Redesigning a minibinder against fmp46

The target is the putative mitochondrial redox protein fmp46 from Schizosaccharomyces pombe.

Target sequence: QTLVEQKLTEYMIAGEKTDNQMLHFKLQVETATPTLDQLNIMLSNIGKDKSDLLVAGATSIEDALTKYQHDNQLFRRPCLVDWDKGKVSPYSILLQTRDFSKLL

Starting binder sequence: MSSEKIRRLSLIIERKRGGEKESYIYRVEVPENASKEDIALILEIIYEIGEFSPSSEFEKKLQEDITSEELLEIYKEKLRQ

Here is the predicted structure of the unmutated complex.
């Protein structure tokens, strides 16, 4: 089985043995790319010199926003955003990372 | 005691469906005191499943509070095909 299955199974077994409630979380799914406000926050957080990692071909934050408005499919995926800590992990990092805890 | 603080994450993923590329935003809200390992597990499952659709019965269930047991059941069902 996958590593993720093993990790989840171990987590469930540990929860049963301790009689602790398992992690509760909310998950929402939508078919969308980021809003312009969200993208602006992401670009600011990742750094102006790394705009191309979020919007393909971008040379600056302003250029990224302009290109994105013309073609939102230029937004590079996958991407992980931690809104509260202001951390953005772009596609190049996510594709190379198997342990997402290092990104949190 | 209760935790009023939440930590907000988004995982933005591209999937091909019927030859077309679609973008999905998975918004995850966890208690701020959740461990990095627990949060990572949730995100890794979402990343690996990859087939969530906002318009399915599946999506309706995911729009509520969800437990790790429920997520495991969803994950297993997705893998069985």
């Amino acid at each position: 089985q996958t590593l993720v299955e093993q990790k989840l199974t171990e987590y469930m077994i540990a929860g049963e043995k301790t009689d602790n409630q398992m992690l509760h979380f909310k998950l929402q799914v939508e078919t969308a790319t980021p809003t312009l406000d969200q993208l602006n926050i992401m670009l600011s957080n990742i750094g102006k010199d790394k705009s191309d990692l979020l919007v393909a071909g971008a040379t600056s934050i302003e250029d990224a926003l302009t290109k994105y408005q013309h073609d939102n499919q230029l937004f590079r995926r996958p991407c992980l955003v931690d809104w509260d800590k202001g951390k953005v992990s772009p596609y190049s990092i996510l594709l190379q990372t198997r342990d997402f805890s290092k990104l949190l | 005691m209760s935790s009023e603080k939440i930590r907000r994450l988004s995982l933005i993923i591209e999937r091909k469906r019927g030859g077309e590329k679609e973008s999905y935003i998975y918004r995850v809200e966890v208690p701020e005191n959740a461990s990095k390992e627990d949060i990572a597990l949730i995100l890794e499952i979402i990343y690996e499943i990859g087939e969530f659709s906002p318009s399915s019965e599946f999506e309706k269930k995911l729009q509520e509070d969800i437990t790790s047991e429920e997520l495991l059941e969803i994950y297993k069902e997705k893998l069985r095909q």

Every structure here is computed, and every binding outcome is inferred from those predictions rather than measured.

Step 1. If you make Y26->F, R27->Y, L62->K and D65->E in this binder, predicted binding stays put, and the starting design remains the baseline. Binder F26 lies against target L27 and V29 just as the tyrosine does, so the hydroxyl seems dispensable. Binder Y27 trades a side-chain hydrogen bond to target Q28 for one to Q38. Position 62 shifts from target L27 to Q28, and binder E65 reaches target H24.

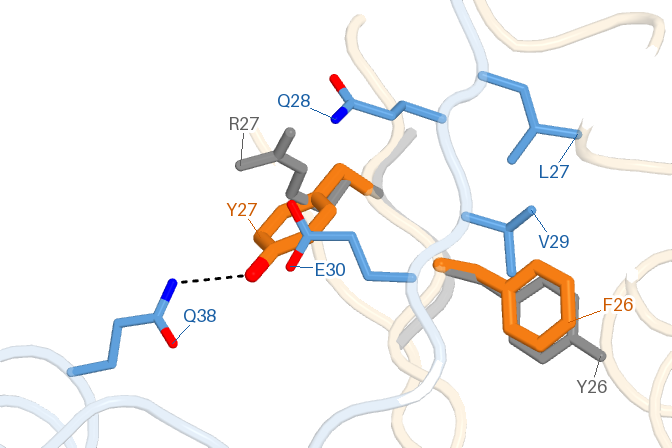
R27->Y and Y26->F near target L27, Q28, V29, E30 and Q38, with old side chains gray, new ones orange and target residues blue. Dashes in these pictures mark polar contacts in a single prediction; the discussion ignores those that don't recur across predictions.

Step 2. For R27->N and D38->I, the model expects binding to hold, and neither change is kept. The short asparagine preserves the arginine's backbone and side-chain hydrogen bonds to target Q28 and adds one to E30. Binder I38 meets the same target residues as the aspartate, Y11 and L23, so its extra hydrophobicity finds no new partner.

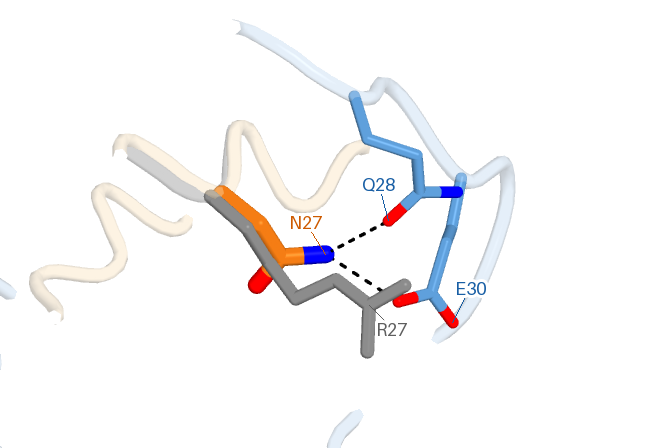
R27->N beside target Q28 and E30.

Step 3. Take R27->Y with F58->L. The predicted outcome is no change in affinity, so the baseline stands. The tyrosine lays its ring against target Q28 and E30 and hydrogen-bonds to E30 and Q38, while binder position 58 has no lasting contact with either side chain. Backbone pairing with target Q28 survives every residue tried at binder position 27, which may explain that position's tolerance.

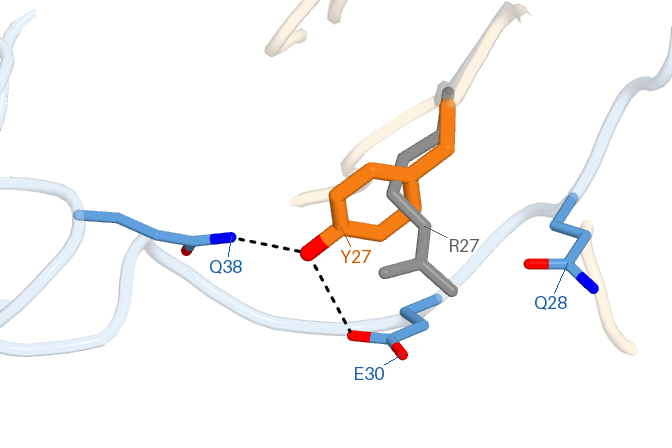
R27->Y with target Q28, E30 and Q38.

Step 4. The R8->M and L9->Y changes are predicted to spare affinity for the target, and are not carried forward. Both sit in the binder's first strand. Methionine gives up the salt bridge to target D84 but retains the backbone hydrogen bonds to W83 and D84. Binder Y9 keeps target D82 and extends to L104. The loss and gain may cancel, or both may be minor.

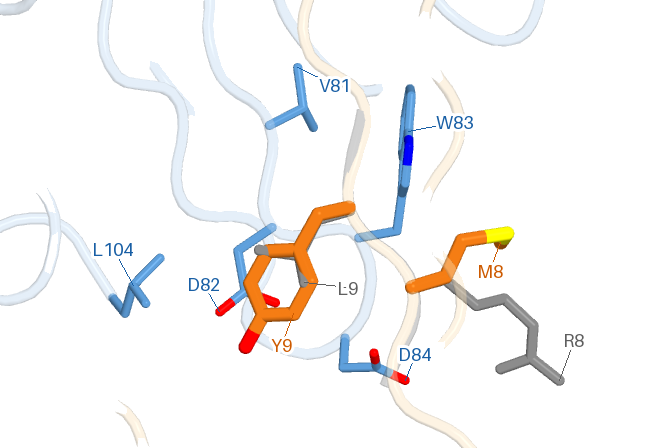
R8->M and L9->Y alongside target D82, W83, D84 and L104.

Step 5. If you make R27->Y, K61->L, L62->K and D65->E, predicted binding goes up slightly, and this becomes the baseline. In the second helix, binder L61 now touches target L27, where the lysine has no stable partner, while position 62 lets go of that leucine. Binder Y27 again hydrogen-bonds to target E30 and Q38, and binder E65 stays peripheral. The other three changes appear in neutral step 1, which hints at the new leucine-to-leucine contact, though no variant isolates it.

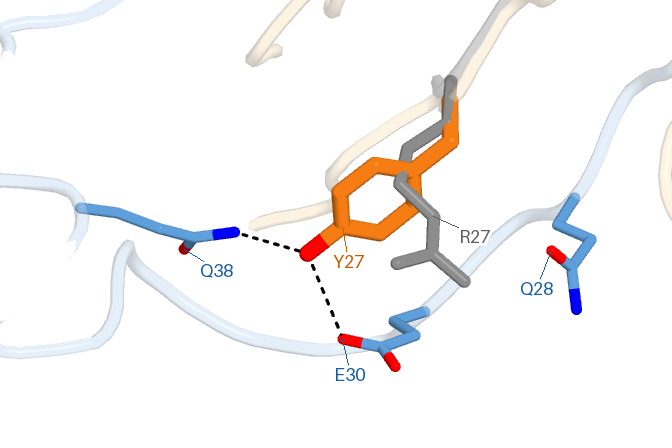
R27->Y shown against target Q28, E30 and Q38.

Step 6. For S10->A and L41->F, the model expects binding to hold, and the baseline is unchanged. Alanine loses the serine's hydrogen bond to target W83, yet still touches that residue and pairs with the backbone of V81. In the first helix, binder F41 retains target K7 and Y11 but drops L8. The serine hydroxyl looks optional, and the larger ring brings no evident benefit.

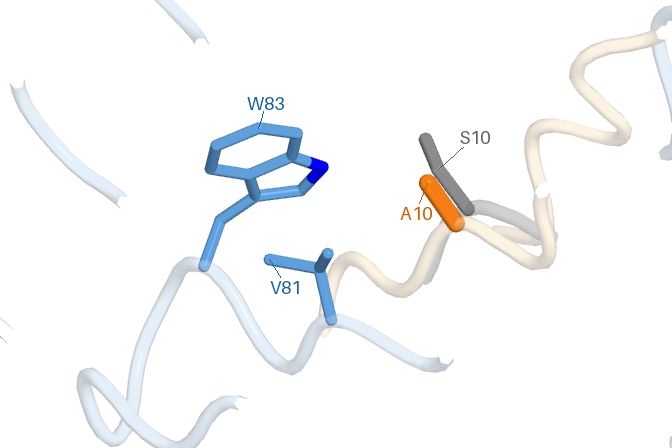
S10->A next to target V81 and W83.

Step 7. Take Y26->F with K62->R. The predicted outcome is a gain of affinity, and both join the baseline. Binder K62 only grazes target V29, whereas the arginine hydrogen-bonds to target T31. Binder F26 keeps its hydrophobic neighbours, target L27 and V29. The arginine's reach could help, as could removing a hydroxyl from a nonpolar patch, but the two effects cannot be separated here.

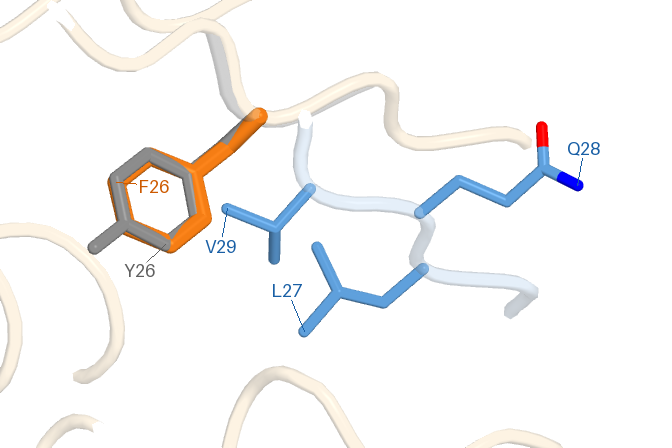
Y26->F beside target L27, Q28 and V29.

Step 8. The S23->A and Y27->R changes are predicted to leave affinity intact, and neither is adopted. Alanine keeps the backbone pairing with target A32 but loses the serine's side-chain hydrogen bonds to A32 and R77, along with its contact with T33. Binder R27 gives up target Q38 and forms a salt bridge with E30. The binder's second strand stays paired at both sites, which may matter more than these polar details.

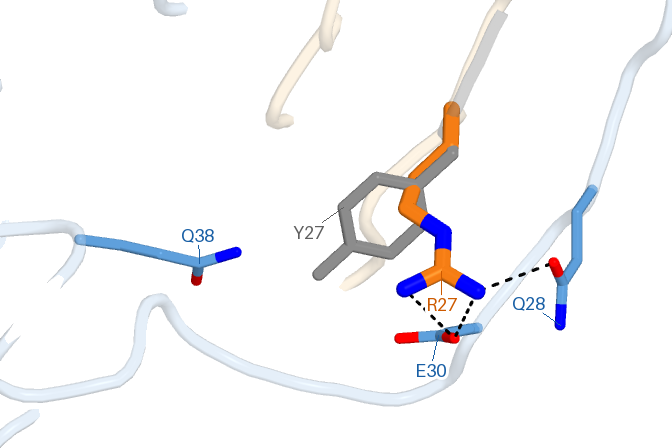
Y27->R with target Q28, E30 and Q38.

Step 9. If you make S23->V and E44->K, modelled binding stays put, as does the baseline. Valine replaces the serine's side-chain hydrogen bonds with simple contact against target A32, T33 and R77. The charge reversal at binder position 44 removes a salt bridge to target K7 and a hydrogen bond to the backbone of F100, but also ends a close approach to the like-charged D99. With both signs nearby, neither charge may have much advantage.

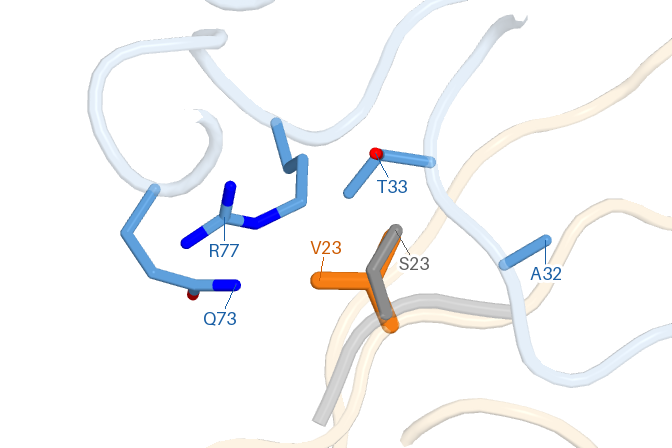
S23->V among target A32, T33, Q73 and R77.

Step 10. For K36->W and L43->F, the model expects binding to fall, and both are dropped. Binder K36 lies along target L104 and hydrogen-bonds to its backbone; tryptophan does neither and rests on target S101. Binder F43 retains target L80 and F100 but also loses L104. I suspect the bulkier side chains fit this end of the target poorly, though either could be responsible. Farther away, the bond from binder R62 to target T31 also disappears.

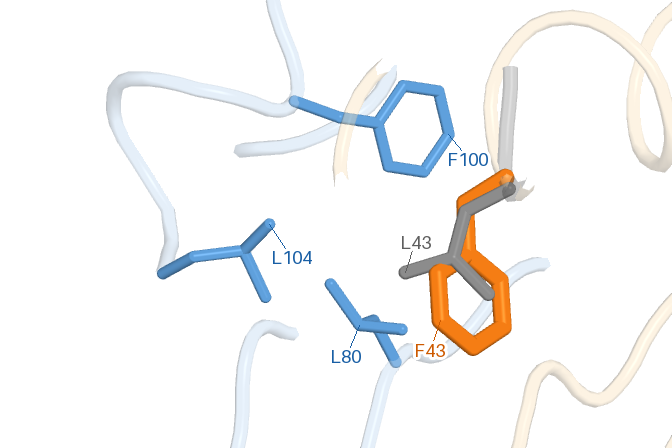
L43->F near target L80, F100 and L104.

Step 11. Take E14->Q, S23->A, E69->D and Y75->F together. The predicted outcome is a loss of affinity, so the baseline stands. Target R77 loses two polar partners at once, the salt bridge from binder E14 and the hydrogen bond from binder S23. In the third helix, binder D69 still touches target M22, and binder F75 still covers target V4 and L8. Leaving the arginine unsatisfied is a plausible cause, but four changes make that uncertain.

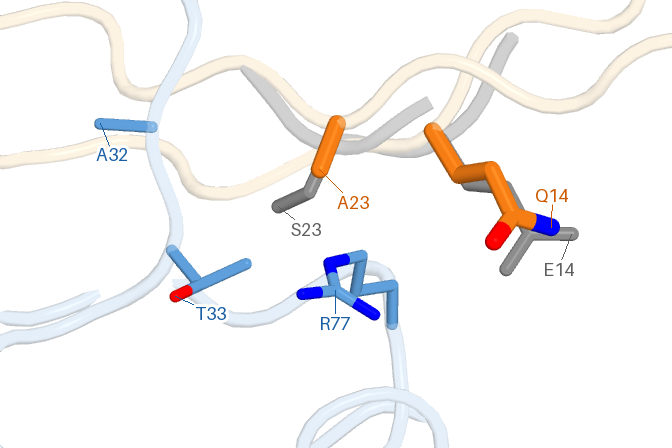
S23->A and E14->Q with target A32, T33 and R77.

Step 12. The S23->A, Y27->R, I66->L and Y75->F changes are predicted to spare affinity, and none is kept. Positions 23 and 27 behave much as in step 8, binder F75 keeps target V4 and L8, and binder L66 settles against target F25, which the isoleucine only brushes. This turns suspicion in step 11 toward E14->Q or E69->D. However, the salt bridge from binder E14 to target R77 vanishes here too, so its loss alone cannot explain that decline.

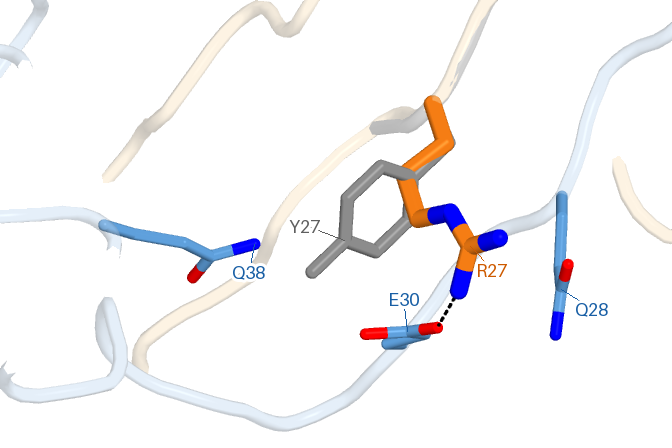
Y27->R beside target Q28, E30 and Q38.

Step 13. If you make I66->M and R80->K, predicted binding goes up, and both enter the baseline. Binder M66 rests against target F25 and restores a backbone pairing with it, present at the start but since faded. Binder position 80 makes no persistent contact before or after. A flexible, unbranched hydrophobic chain may let the third strand seat better, although methionine is never tested alone. Binder E44 and I45 also pick up target L8.

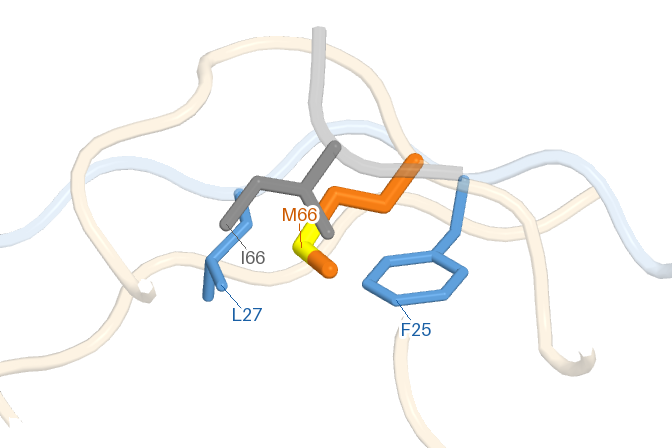
I66->M near target F25 and L27, with the old binder superimposed on the new pose.

Step 14. For E29->V and I46->V, the model expects binding to fall, and the baseline stays. Binder V29 retains the backbone pairing with target K26 but loses the glutamate's additional contact with it, and removes a negative charge near that lysine. Binder V46 still touches target L27, with one carbon fewer. Both side chains are shorter, so a looser fit along this target strand is a reasonable guess.

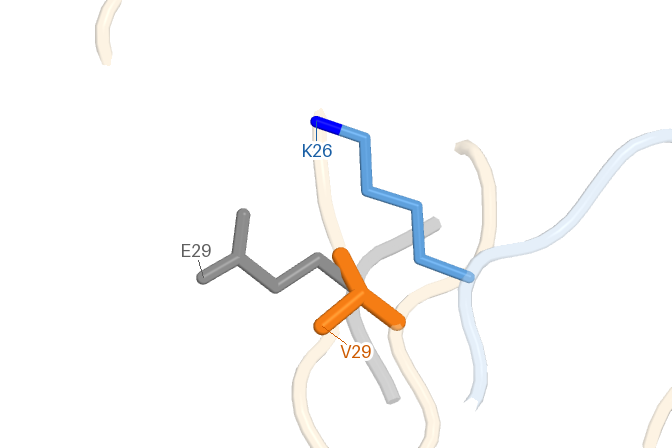
E29->V next to target K26.

Step 15. Take V28->Y with M66->N. The predicted outcome is a large loss of affinity, and both are discarded. Binder N66 leaves target F25 and pairs with the backbone of L27, suggesting that the third strand has slipped. Binder Y28 now presses against target F25, which the valine hardly reaches. A polar amide is probably a poor cover for that ring, and the tyrosine may compete for the space; either or both could do the damage.

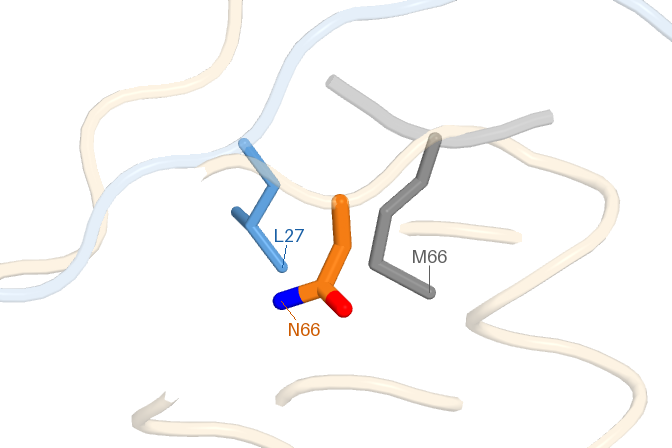
M66->N near target L27, with the old binder superimposed on the new pose.

Step 16. The E51->Q and E65->Y changes are predicted to compromise affinity, and neither is retained. Binder Q51 loses only a glancing contact with target P78. Binder Y65 spreads across target H24, F25 and K26, where the glutamate makes little contact, so the local picture does not explain the decline. Elsewhere, the hydrogen bond from binder K36 to target L104 is lost, as it is in step 14.

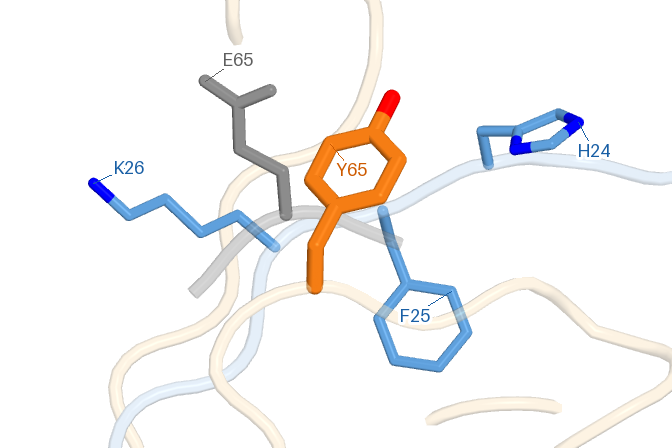
E65->Y alongside target H24, F25 and K26.

Step 17. If you make S10->L and K36->Y, predicted binding goes down, and the baseline is unchanged. Leucine keeps the backbone pairing with target V81 and adds side-chain contact there, but cannot hydrogen-bond to W83. Binder Y36 abandons target L104 for a hydrogen bond to K85. Since alanine is tolerated at position 10, the missing hydroxyl is an unlikely cause. Losing the lysine fits step 10, though the leucine's bulk may also contribute.

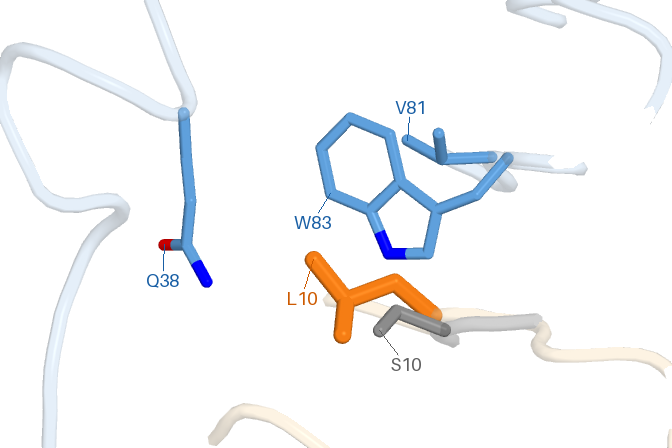
S10->L with target Q38, V81 and W83.

The best design is the baseline from step 13, which is predicted to bind far better than the start and has a confidently modelled interface. It carries Y26->F, R27->Y, K61->L, L62->R, D65->E, I66->M and R80->K.

Final binder sequence: MSSEKIRRLSLIIERKRGGEKESYIFYVEVPENASKEDIALILEIIYEIGEFSPSSEFEKLRQEEMTSEELLEIYKEKLKQ

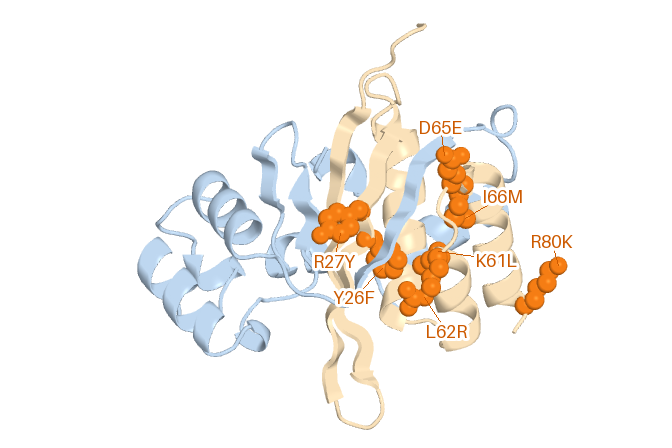
The final complex, with the target pale blue, the binder pale orange and side chains that differ from the start as orange spheres.

What the predictions favor against fmp46 is a binder that pairs with its strands and covers the hydrophobic side chains beside them. Binder positions 8, 10 and 12 pair with target W83, V81 and C79, binder positions 23 to 29 run along target A32 to K26, and binder position 66 pairs with target F25. Around target F25, L27 and V29, the preferred binder combination is methionine at 66, phenylalanine at 26, leucine at 61 and isoleucine at 46, with arginine at 62 on the rim. Near target L104, it is lysine at 36 and leucine at 43. Binder positions 23 and 27 are permissive, the first accepting small residues and the second a range of hydrogen-bonding ones.

The warnings all come from combined changes, so they are tentative for any single binder position. The predictions disfavor aromatics at 36 and 43, shorter side chains at 29 and 46, added bulk at 10 or 65, and replacing the glutamates at 14 and 69 together. Above all, they disfavor a polar residue at 66 combined with a large ring at 28, beside target F25.